# Antibody recognition of a DUF4325 domain-containing protein from Spiribacter

Target, the Spiribacter DUF4325 domain-containing protein (possibly one domain of it): MTSAIKPEGSDLASRATGAALRESIEQSARDDGLATVDLSGVQTLAESFADEAFGVLALRHGVDWVVEHVEFHGASEAVLTTIARVIDRRYPVEVA

Starting antibody Fv, numbered sequentially along each chain: VH: DVQLQESGPSLVKPSQTLSLTCSVTGDSIRLNVWSWIRKFPGNRLEYMGYVDFIGSTYYNPSLKSRISITRDTSKNQYYLDLNSVTTEDTATYYCANILLDYWGQGTLVTVSA VL: DIVLTQSPATLSVTPGNSVSLSCRASQSVSNHLHWYQQKSHESPRLLIKFASTLESGIPSRFSGSGSGTDFTLSINSVETEDFGMYFCQQGVTPNSTFGGGTKLEIK

Co-folded model of the target and the binder:
């Protein structure tokens, strides 16, 4: 049973902790082929944190890699919307 | 502008699978999160679940053993499958984005022998 | 599940008068409480997002207030097109829930 990565706190705003989350995601993907990120209890997700954790992840590895290796659990509607936006900003994709 | 349109059968027999399609125009579904909601007779709304931009899902616990939400980004569509339906699944089904500010027009599905 | 209790179930009002609709949550939803209007044979229409933010295109006679567990939708000077069902909805958890609705009808 693979443990979920759960960032500490309900208000995630720091780029440093965002980068730490990104590194944990990369490690889980290497070790297990999948990173599960538990965002339950997160009320506020600053764009700076989200960009550092997920936007830079998409920039480094591509959106398809993120799709293949990352899952989000427990996230509010607002949190999921923010994550989608920061990924889109770094790697916008158009479907004809 | 983003537009959503539900399609599928209006009548389904008990024990069958209810299958609906949401066709999205005006934006790509790939990097968004998409929901299904239903409204029962008597005006009760129930959130059914979502599929997110990486293909992960959330399902209402009351439906978890019977529900599947999937997507096909090449067709810009996402889908609802509800297994083993009964007459209690008769409702108007809506597709919507995760923030519930864009809704389809709704499709009434009747479950009847 | 977070239960949203709306009151009253039915509210009769003469056009031109003002009304307030209540939504109470069984536990805190912070400001993640949204208000919808649904008229017969139409899809729900978002009115107020995040407790108090008016959605673009919604008349300014609609307003929202509250946080945590107690929320209010106010309609100043009700117009005939305002009659219908009103729902609150919380999005603070993946298991989103709706209130049971308030029917606003002509007195």
């Amino acid at each position: 049973m693979t443990s979920a990565i759960k960032p500490e706190g309900s208000d995630l705003a720091s780029r440093a902790t965002g980068a730490a989350l990104r590194e944990s995601i990369e490690q889980s993907a290497r070790d297990d082929g999948l990173a599960t990120v538990d965002l339950s209890g997160v009320q506020t997700l600053a764009e700076s944190f989200a960009d550092e954790a997920f936007g830079v992840l998409a920039l480094r590895h591509g959106v398809d890699w993120v799709v293949e290796h990352v899952e989000f659990h427990g996230a509010s509607e607002a949190v999921l919307t923010t994550i989608a936006r920061v990924i889109d900003r770094r790697y916008p994709v158009e479907v004809a | 502008d983003v537009q959503l349109q539900e399609s599928g059968p209006s009548l389904v027999k008990p024990s069958q699978t209810l299958s609906l399609t949401c066709s999205v125009t005006g934006d790509s579904i790939r990097l968004n999160v998409w929901s299904w909601i239903r409204k029962f007779p008597g005006n009760r709304l129930e959130y059914m679940g979502y599929v997110d931009f990486i293909g992960s899902t959330y399902y209402n616990p009351s439906l978890k053993s019977r529900i599947s939400i999937t997507r096909d980004t090449s067709k810009n569509q996402y889908y609802l499958d509800l297994n083993s339906v009964t007459t209690e699944d008769t409702a108007t089904y809506y597709c919507a984005n995760i923030l519930l500010d864009y809704w389809g027009q709704g499709t009434l599905v009747t479950v009847s022998a | 599940d977070i239960v949203l209790t709306q009151s009253p179930a039915t509210l009769s009002v003469t056009p031109g008068n003002s009304v307030s609709l209540s939504c109470r949550a069984s536990q805190s939803v912070s400001n993640h409480l949204h208000w919808y209007q649904q008229k017969s044979h139409e899809s729900p229409r978002l009115l107020i997002k995040f407790a108090s933010t008016l959605e673009s295109g919604i008349p300014s006679r609609f307003s929202g207030s509250g946080s945590g567990t107690d929320f209010t939708l106010s309609i100043n000077s009700v117009e005939t097109e305002d009659f219908g069902m009103y729902f609150c909805q919380q999005g603070v958890t993946p298991n989103s829930t709706f209130g049971g609705g308030t029917k606003l009808e002509i007195k």

All structures and binding effects described here, however plausible, were computed rather than measured.

## Trial 1: VL S30G/G91D

VL S30G/G91D made the antibody far less likely to bind, by the model, and the starting design remained the baseline. VL Ser30 had only grazed target Gln43, while VL Gly91 had formed a backbone-to-backbone hydrogen bond with target Glu77. The variant could not be placed reliably. A new carboxylate near Glu77 may have brought repulsion or crowding, but neither mutation was tested alone.

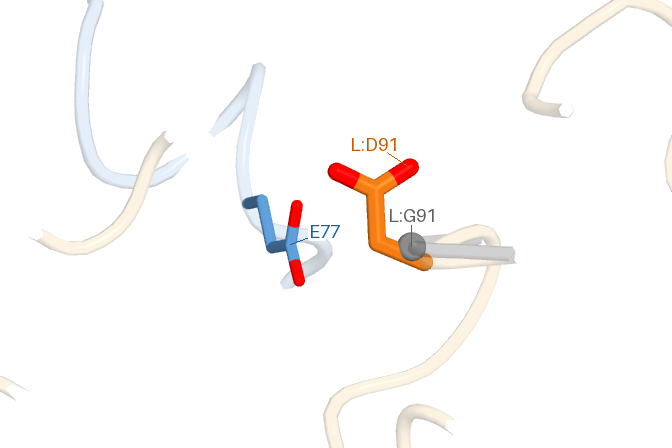
VL G91D beside target Glu77, overlaid on the earlier pose, with the old residue gray, the new orange and the target blue. Each close-up shows one of several predicted models, with close polar atoms joined by dashes; the text counts only contacts that most of the models share.

## Trial 2: VH I54T/VL N95Q

VH I54T/VL N95Q was predicted to stabilize the complex, and both mutations entered the baseline. VH Ile54 had rested against target Val67, Glu71 and Phe72; the smaller threonine lay against the strand residues Val70 and Phe72. VL position 95 made no lasting contact before or after.

Elsewhere, VH Tyr50 gained a hydrogen bond to the backbone of target Ala75 and VH Asp52 met target Leu80, while VL Gly91 lost its backbone bond. Threonine may have let the interface settle differently, though its share of the gain was not isolated.

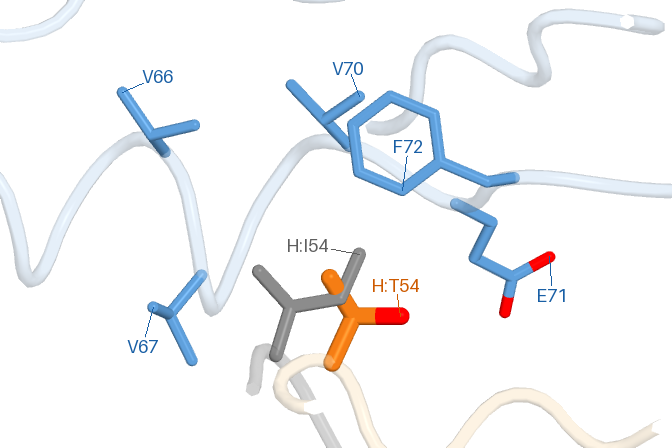
VH I54T with target Val67, Val70, Glu71 and Phe72.

## Trial 3: VL H32Q/S96H

Predicted affinity was lower with VL H32Q/S96H, and the pair was dropped. VL His32 had brushed target Gln43 and Ala78, whereas glutamine hydrogen-bonded to target Ser76 and the Gln43 backbone. VL position 96 stayed at the fringe of target Glu77. Other VL contacts formed, but VH Tyr50, Asp52 and Phe53 lost contacts with target Ala75, Leu80 and Ile87, respectively. These losses may have outweighed the new hydrogen bonds.

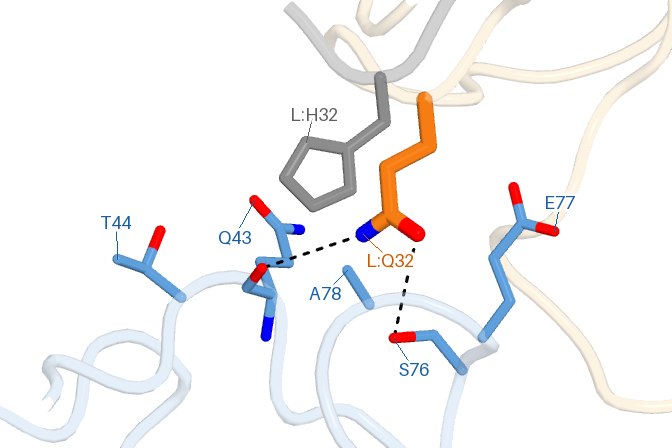
VL H32Q with target Gln43, Ser76 and Ala78.

## Trial 4: VL G91L

VL G91L was expected to give a much weaker binder and was not kept. VL Gly91 had lightly touched target Ser76, Glu77 and Ala78, where a loop entered a helix. With leucine, no dependable binding geometry emerged, suggesting that this close approach left little room for a bulky side chain.

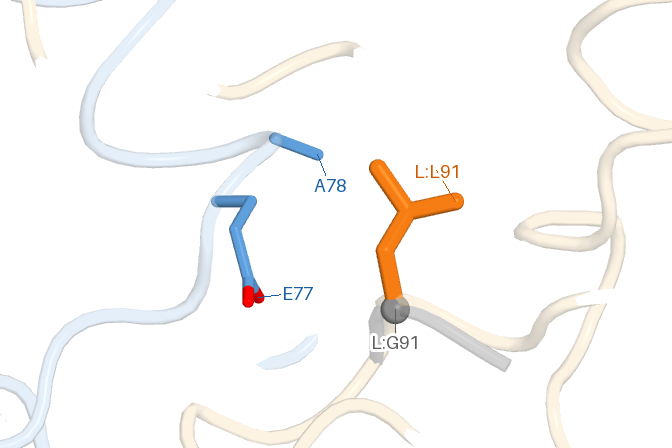
VL G91L with target Glu77 and Ala78.

## Trial 5: VH R30G/I98T

With VH R30G/I98T, predicted affinity was much higher, and the variant became the baseline. VH Arg30 had formed a salt bridge with target Asp64 and a hydrogen bond with target Tyr91; glycine merely skimmed target Asp88. VH position 98 exchanged packing against target Glu77 for Thr81.

VH Leu31 meanwhile left target Val63 for the nonpolar patch of Val67, Ala84 and Ile87, and VL Gln89 lost its bond to target Glu77. Exposed salt bridges often contribute little, and glycine may have freed the loop to seat its leucine, but the gain belonged to the pair.

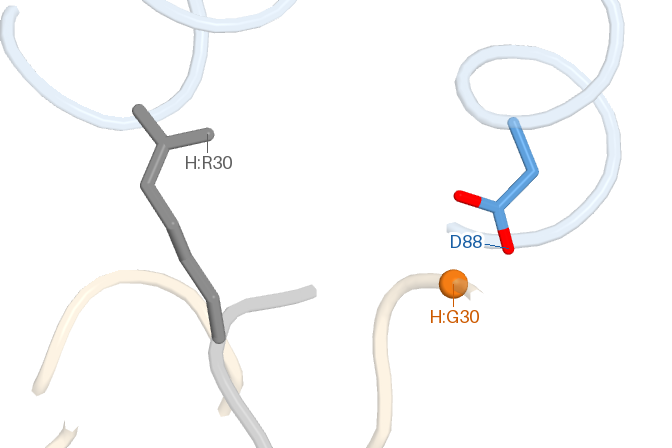
VH R30G near target Asp88, with the old binder overlaid on the new pose.

## Trial 6: VH L31Y/T54S

VH L31Y/T54S was predicted to destabilize the complex severely, so the baseline stood. VH Leu31 had covered target Val67, Ala84 and Ile87, and VH Thr54 had met target Val70 and Phe72. Tyrosine added bulk at one nonpolar contact while serine removed a methyl group from the other. Without a reliable structure for the variant, either could have been responsible.

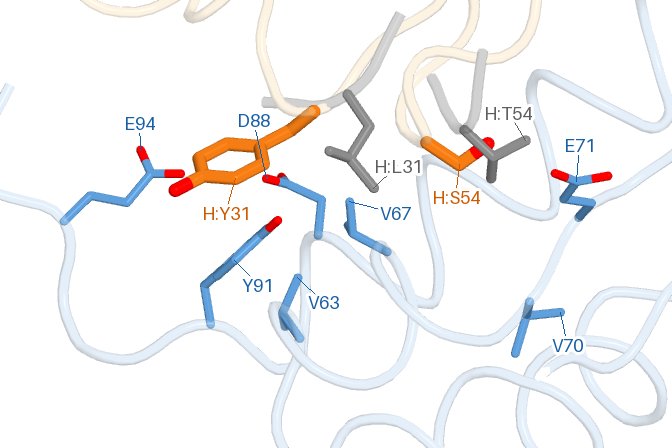
VH L31Y/T54S with target Val63, Val67, Val70, Glu71, Asp88 and Tyr91.

## Trial 7: VH L31Q

By the model, VH L31Q was far less likely to bind, and it was discarded. Glutamine gave up leucine's contacts with target Val67, Ala84 and Ile87 and leaned on Tyr91 instead. VH Val33 and Tyr50 also lost their packing against target Glu77, as did VH Phe53 against target Leu80. A polar amide probably suited the hydrophobic patch poorly.

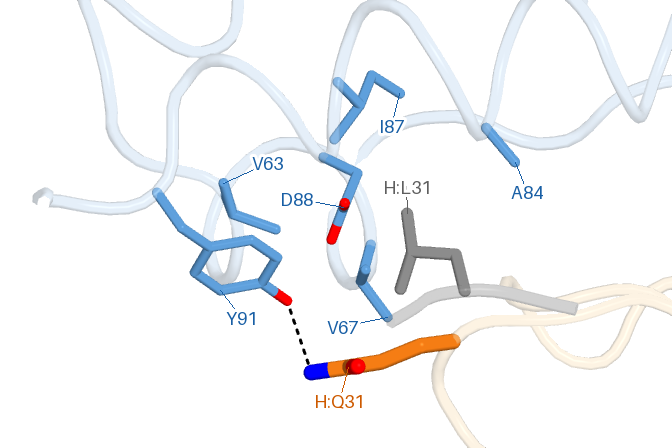
VH L31Q with target Val67, Ala84, Ile87 and Tyr91.

## Trial 8: VH L100R

VH L100R was expected to be a stronger binder and was carried forward. The leucine had scarcely reached target Glu77, and arginine made no persistent target contact. Its neighbors did engage Glu77, VH Thr98 through a hydrogen bond and VH Leu99 through packing. VH Ser35 lost its bond to that glutamate, and VH Leu31 slipped off target Val67 and Ala84. The benefit was presumably indirect, perhaps a reshaping of CDR-H3.

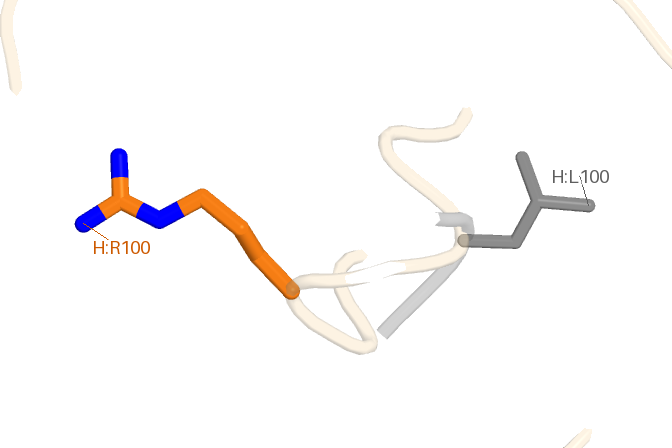
VH L100R, with the old binder overlaid on the new pose and no target residue near enough to draw.

## Trial 9: VH F53Y/VL H32F

Predicted affinity fell sharply with VH F53Y/VL H32F, leaving the baseline unchanged. VH Phe53 had nestled among target Phe72, Leu80, Ile83, Ala84 and Ile87, and VL His32 had hydrogen-bonded to the backbone of target Gln43. The variant's placement was uncertain. Burying a hydroxyl and removing a hydrogen-bonding ring were both plausible costs.

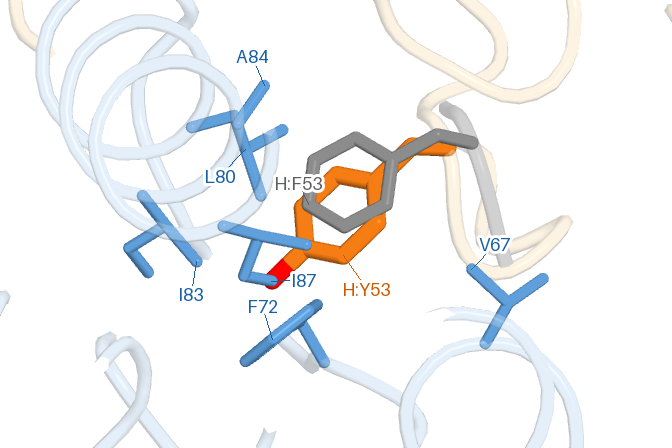
VH F53Y overlaid on the earlier pose, with target Phe72, Leu80, Ile83, Ala84 and Ile87.

## Trial 10: VH R100E

VH R100E left predicted affinity essentially unchanged, and arginine stayed in the baseline. Arginine had held no regular contact, and glutamate only just reached target Thr81. Tolerance of a charge reversal suggested that the earlier gain here owed more to replacing leucine with a polar residue than to positive charge.

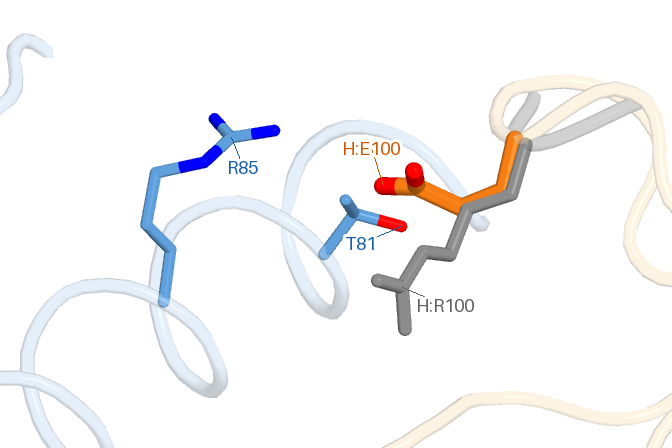
VH R100E with target Thr81 and Arg85.

## Trial 11: VH Y50W

A large destabilization was predicted for VH Y50W, which was set aside. VH Tyr50 had hydrogen-bonded to the backbone of target Ala75 while lying against Glu77 and Leu80. Tryptophan kept only the Leu80 contact. Packing was also lost between VH Tyr47 and target Glu77, and between VL Pro94 and target Ser76. The larger indole apparently could not reproduce the fit of tyrosine's ring and hydroxyl.

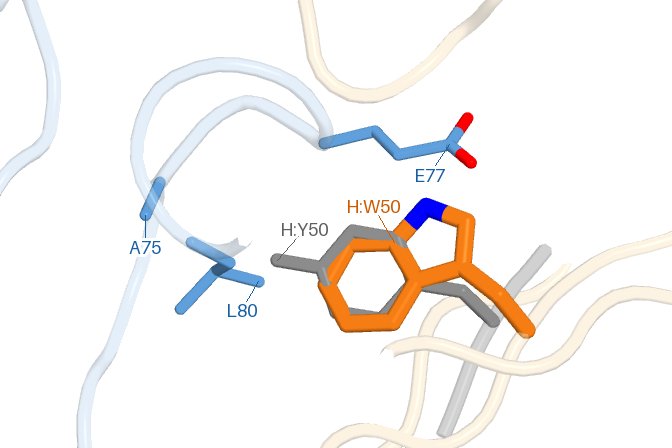
VH Y50W with target Ala75, Glu77 and Leu80.

## Trial 12: VH L31I/F53Y

VH L31I/F53Y was less likely to bind, by the model, and was not adopted. VH Leu31 had contacted target Ile87, Asp88 and Tyr91; isoleucine met Ala84 and Tyr91. VH Tyr53 gained hydrogen bonds to the backbone of target Leu80 and Ala84 but lost phenylalanine's contacts with Ile83 and Ile87. Bonds to an already hydrogen-bonded helix may have been poor compensation for nonpolar packing, although the two mutations were not separated.

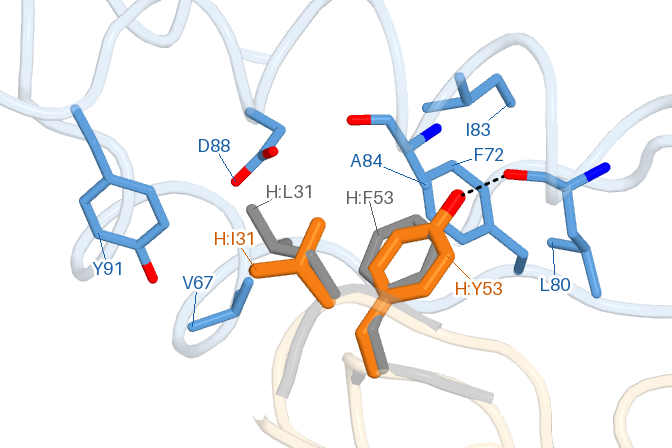
VH L31I/F53Y with target Phe72, Leu80, Ile83, Ala84, Asp88 and Tyr91.

## Trial 13: VH T98N/VL P94I

VH T98N/VL P94I was expected to be a far weaker binder, and the baseline held. VH Thr98 had hydrogen-bonded to target Glu77, whereas asparagine found no stable partner on the target. VL Pro94 had lain along target Gly74, Ala75 and Ser76, and isoleucine no longer packed against Ser76. The missing bond, the loss of proline's rigidity, or both could have mattered.

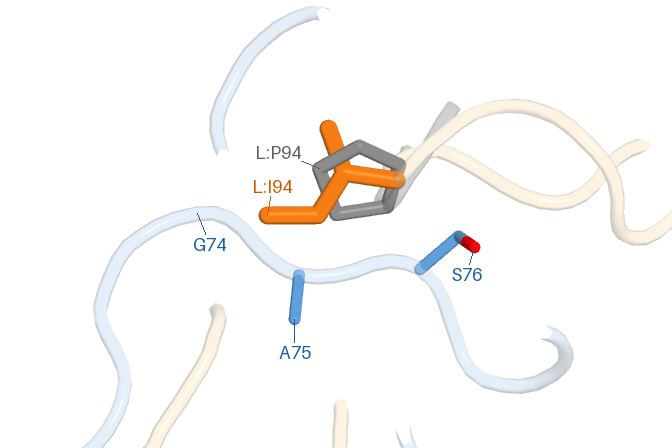
VL P94I with target Gly74, Ala75 and Ser76.

## Trial 14: VH S35G/F53V

For VH S35G/F53V, predicted affinity was much lower, and neither mutation was retained. VH Ser35 had made only glancing contact with target Glu77, while VH Phe53 had filled the hydrophobic site between target Phe72 and the helix bearing Leu80. No trustworthy complex was obtained. Valine was probably too short for that site, though the glycine may also have contributed.

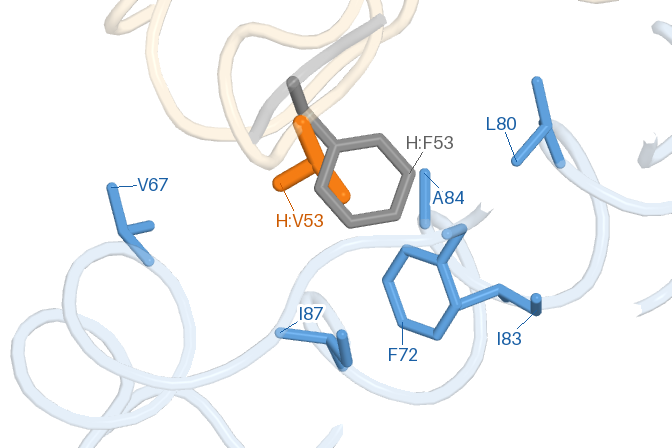
VH F53V with target Phe72, Leu80, Ile83, Ala84 and Ile87.

## Trial 15: VH L31M/VL G91K

The model rated VH L31M/VL G91K much less likely to bind, so it was dropped. VH Met31 preserved leucine's contacts and added target Ala84, and VL Lys91, like glycine, only brushed target Ser76. However, VL His32 lost its bond to target Gln43, VL Phe50 left target Ala78, and VH Thr54 left target Val70. Lysine's bulk may have displaced VL, consistent with the earlier replacements of this glycine, but its effect was not isolated.

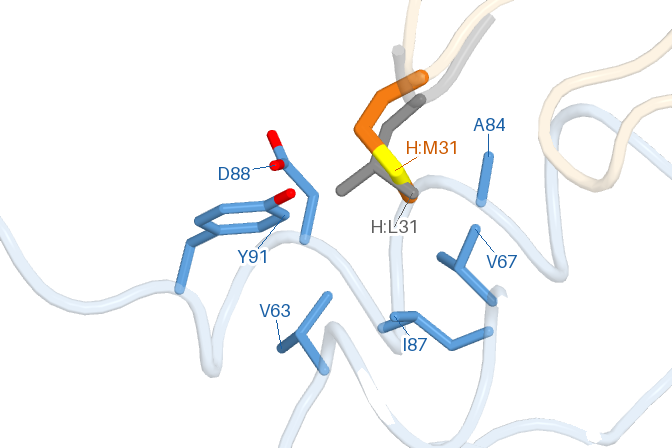
VH L31M with target Ala84, Ile87, Asp88 and Tyr91.

## Trial 16: VH L31F/VL H32V

VH L31F/VL H32V was predicted to destabilize the complex greatly and was not kept. Of leucine's partners, target Ile87, Asp88 and Tyr91, VH Phe31 retained only the last. VL Val32 stayed near target Gln43, but its nonpolar side chain could not supply histidine's hydrogen bond. Either loss could have contributed.

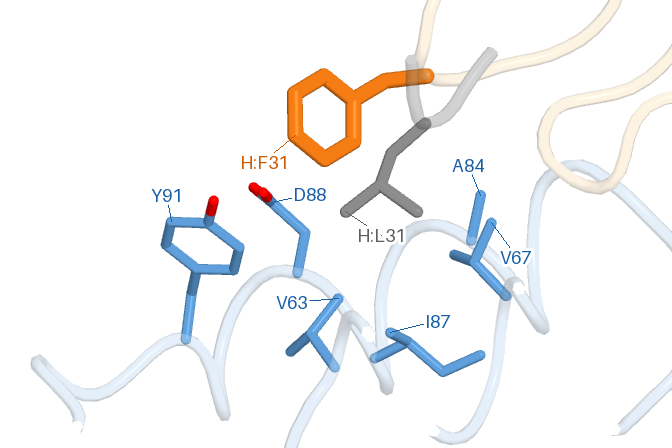
VH L31F with target Ala84, Ile87, Asp88 and Tyr91.

## Trial 17: VH L31F

On its own, VH L31F was expected to give a weaker binder, and leucine remained. The ring kept contact with target Asp88 and Tyr91 but traded Ile87 for Val63, while VH Phe53 lost its packing against target Leu80. The bulkier residue may have nudged the neighboring loop. The penalty was smaller than in trial 16, implying that VL H32V had added a cost there.

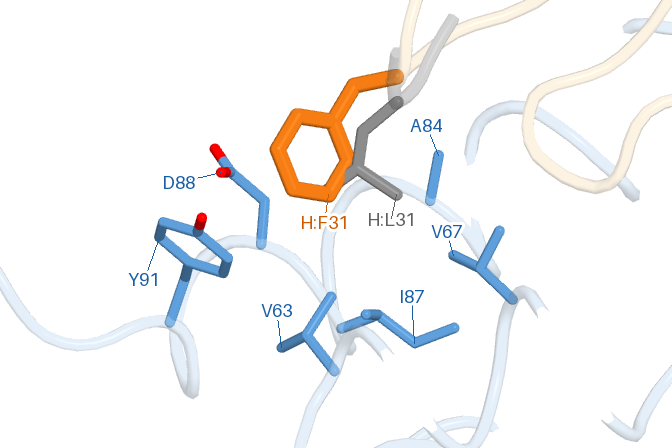
VH L31F with target Val63, Ile87, Asp88 and Tyr91.

## The final design

The best design came from trial 8 and carried VH R30G/I54T/I98T/L100R with VL N95Q. Its predicted affinity was far higher than that of the starting antibody, and its interface was modelled with confidence.

Final sequences: VH: DVQLQESGPSLVKPSQTLSLTCSVTGDSIGLNVWSWIRKFPGNRLEYMGYVDFTGSTYYNPSLKSRISITRDTSKNQYYLDLNSVTTEDTATYYCANTLRDYWGQGTLVTVSA VL: DIVLTQSPATLSVTPGNSVSLSCRASQSVSNHLHWYQQKSHESPRLLIKFASTLESGIPSRFSGSGSGTDFTLSINSVETEDFGMYFCQQGVTPQSTFGGGTKLEIK

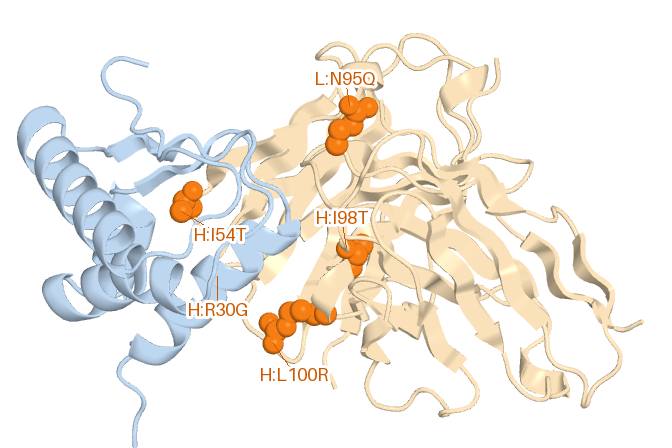
The whole final complex, with the target pale blue, the binder pale orange and side chains that differ from the start as orange spheres.

## What the predictions favored against this target

The predictions favored well-fitted nonpolar side chains on the target's hydrophobic face. Phenylalanine at VH position 53 bridged target Phe72 and the helical residues Leu80, Ile83, Ala84 and Ile87. Leucine at VH position 31 covered target Ile87, Asp88 and Tyr91, and was preferred to glutamine or phenylalanine in direct comparisons. Small residues lined the target strand, with VH Thr54 against Val70 and Phe72 and VH Ser56 bonded to the Phe72 backbone.

Around target Glu77, the favored design offered hydroxyl groups: VH Tyr47 and Thr98 hydrogen-bonded to the glutamate, and VH Tyr50 to the nearby Ala75 backbone. VL Pro94 fitted against the adjoining target loop, and VL His32 bonded to the backbone of target Gln43. VH position 100 accepted either charge, and the salt bridge from VH position 30 was dispensable.

The clearest things to avoid were bulk at VL Gly91, tryptophan at VH position 50, and a polar or aromatic replacement for VH Leu31. Every variant that altered VH Phe53, VL His32 or VL Pro94 also had lower predicted affinity, although that evidence came only from paired mutations.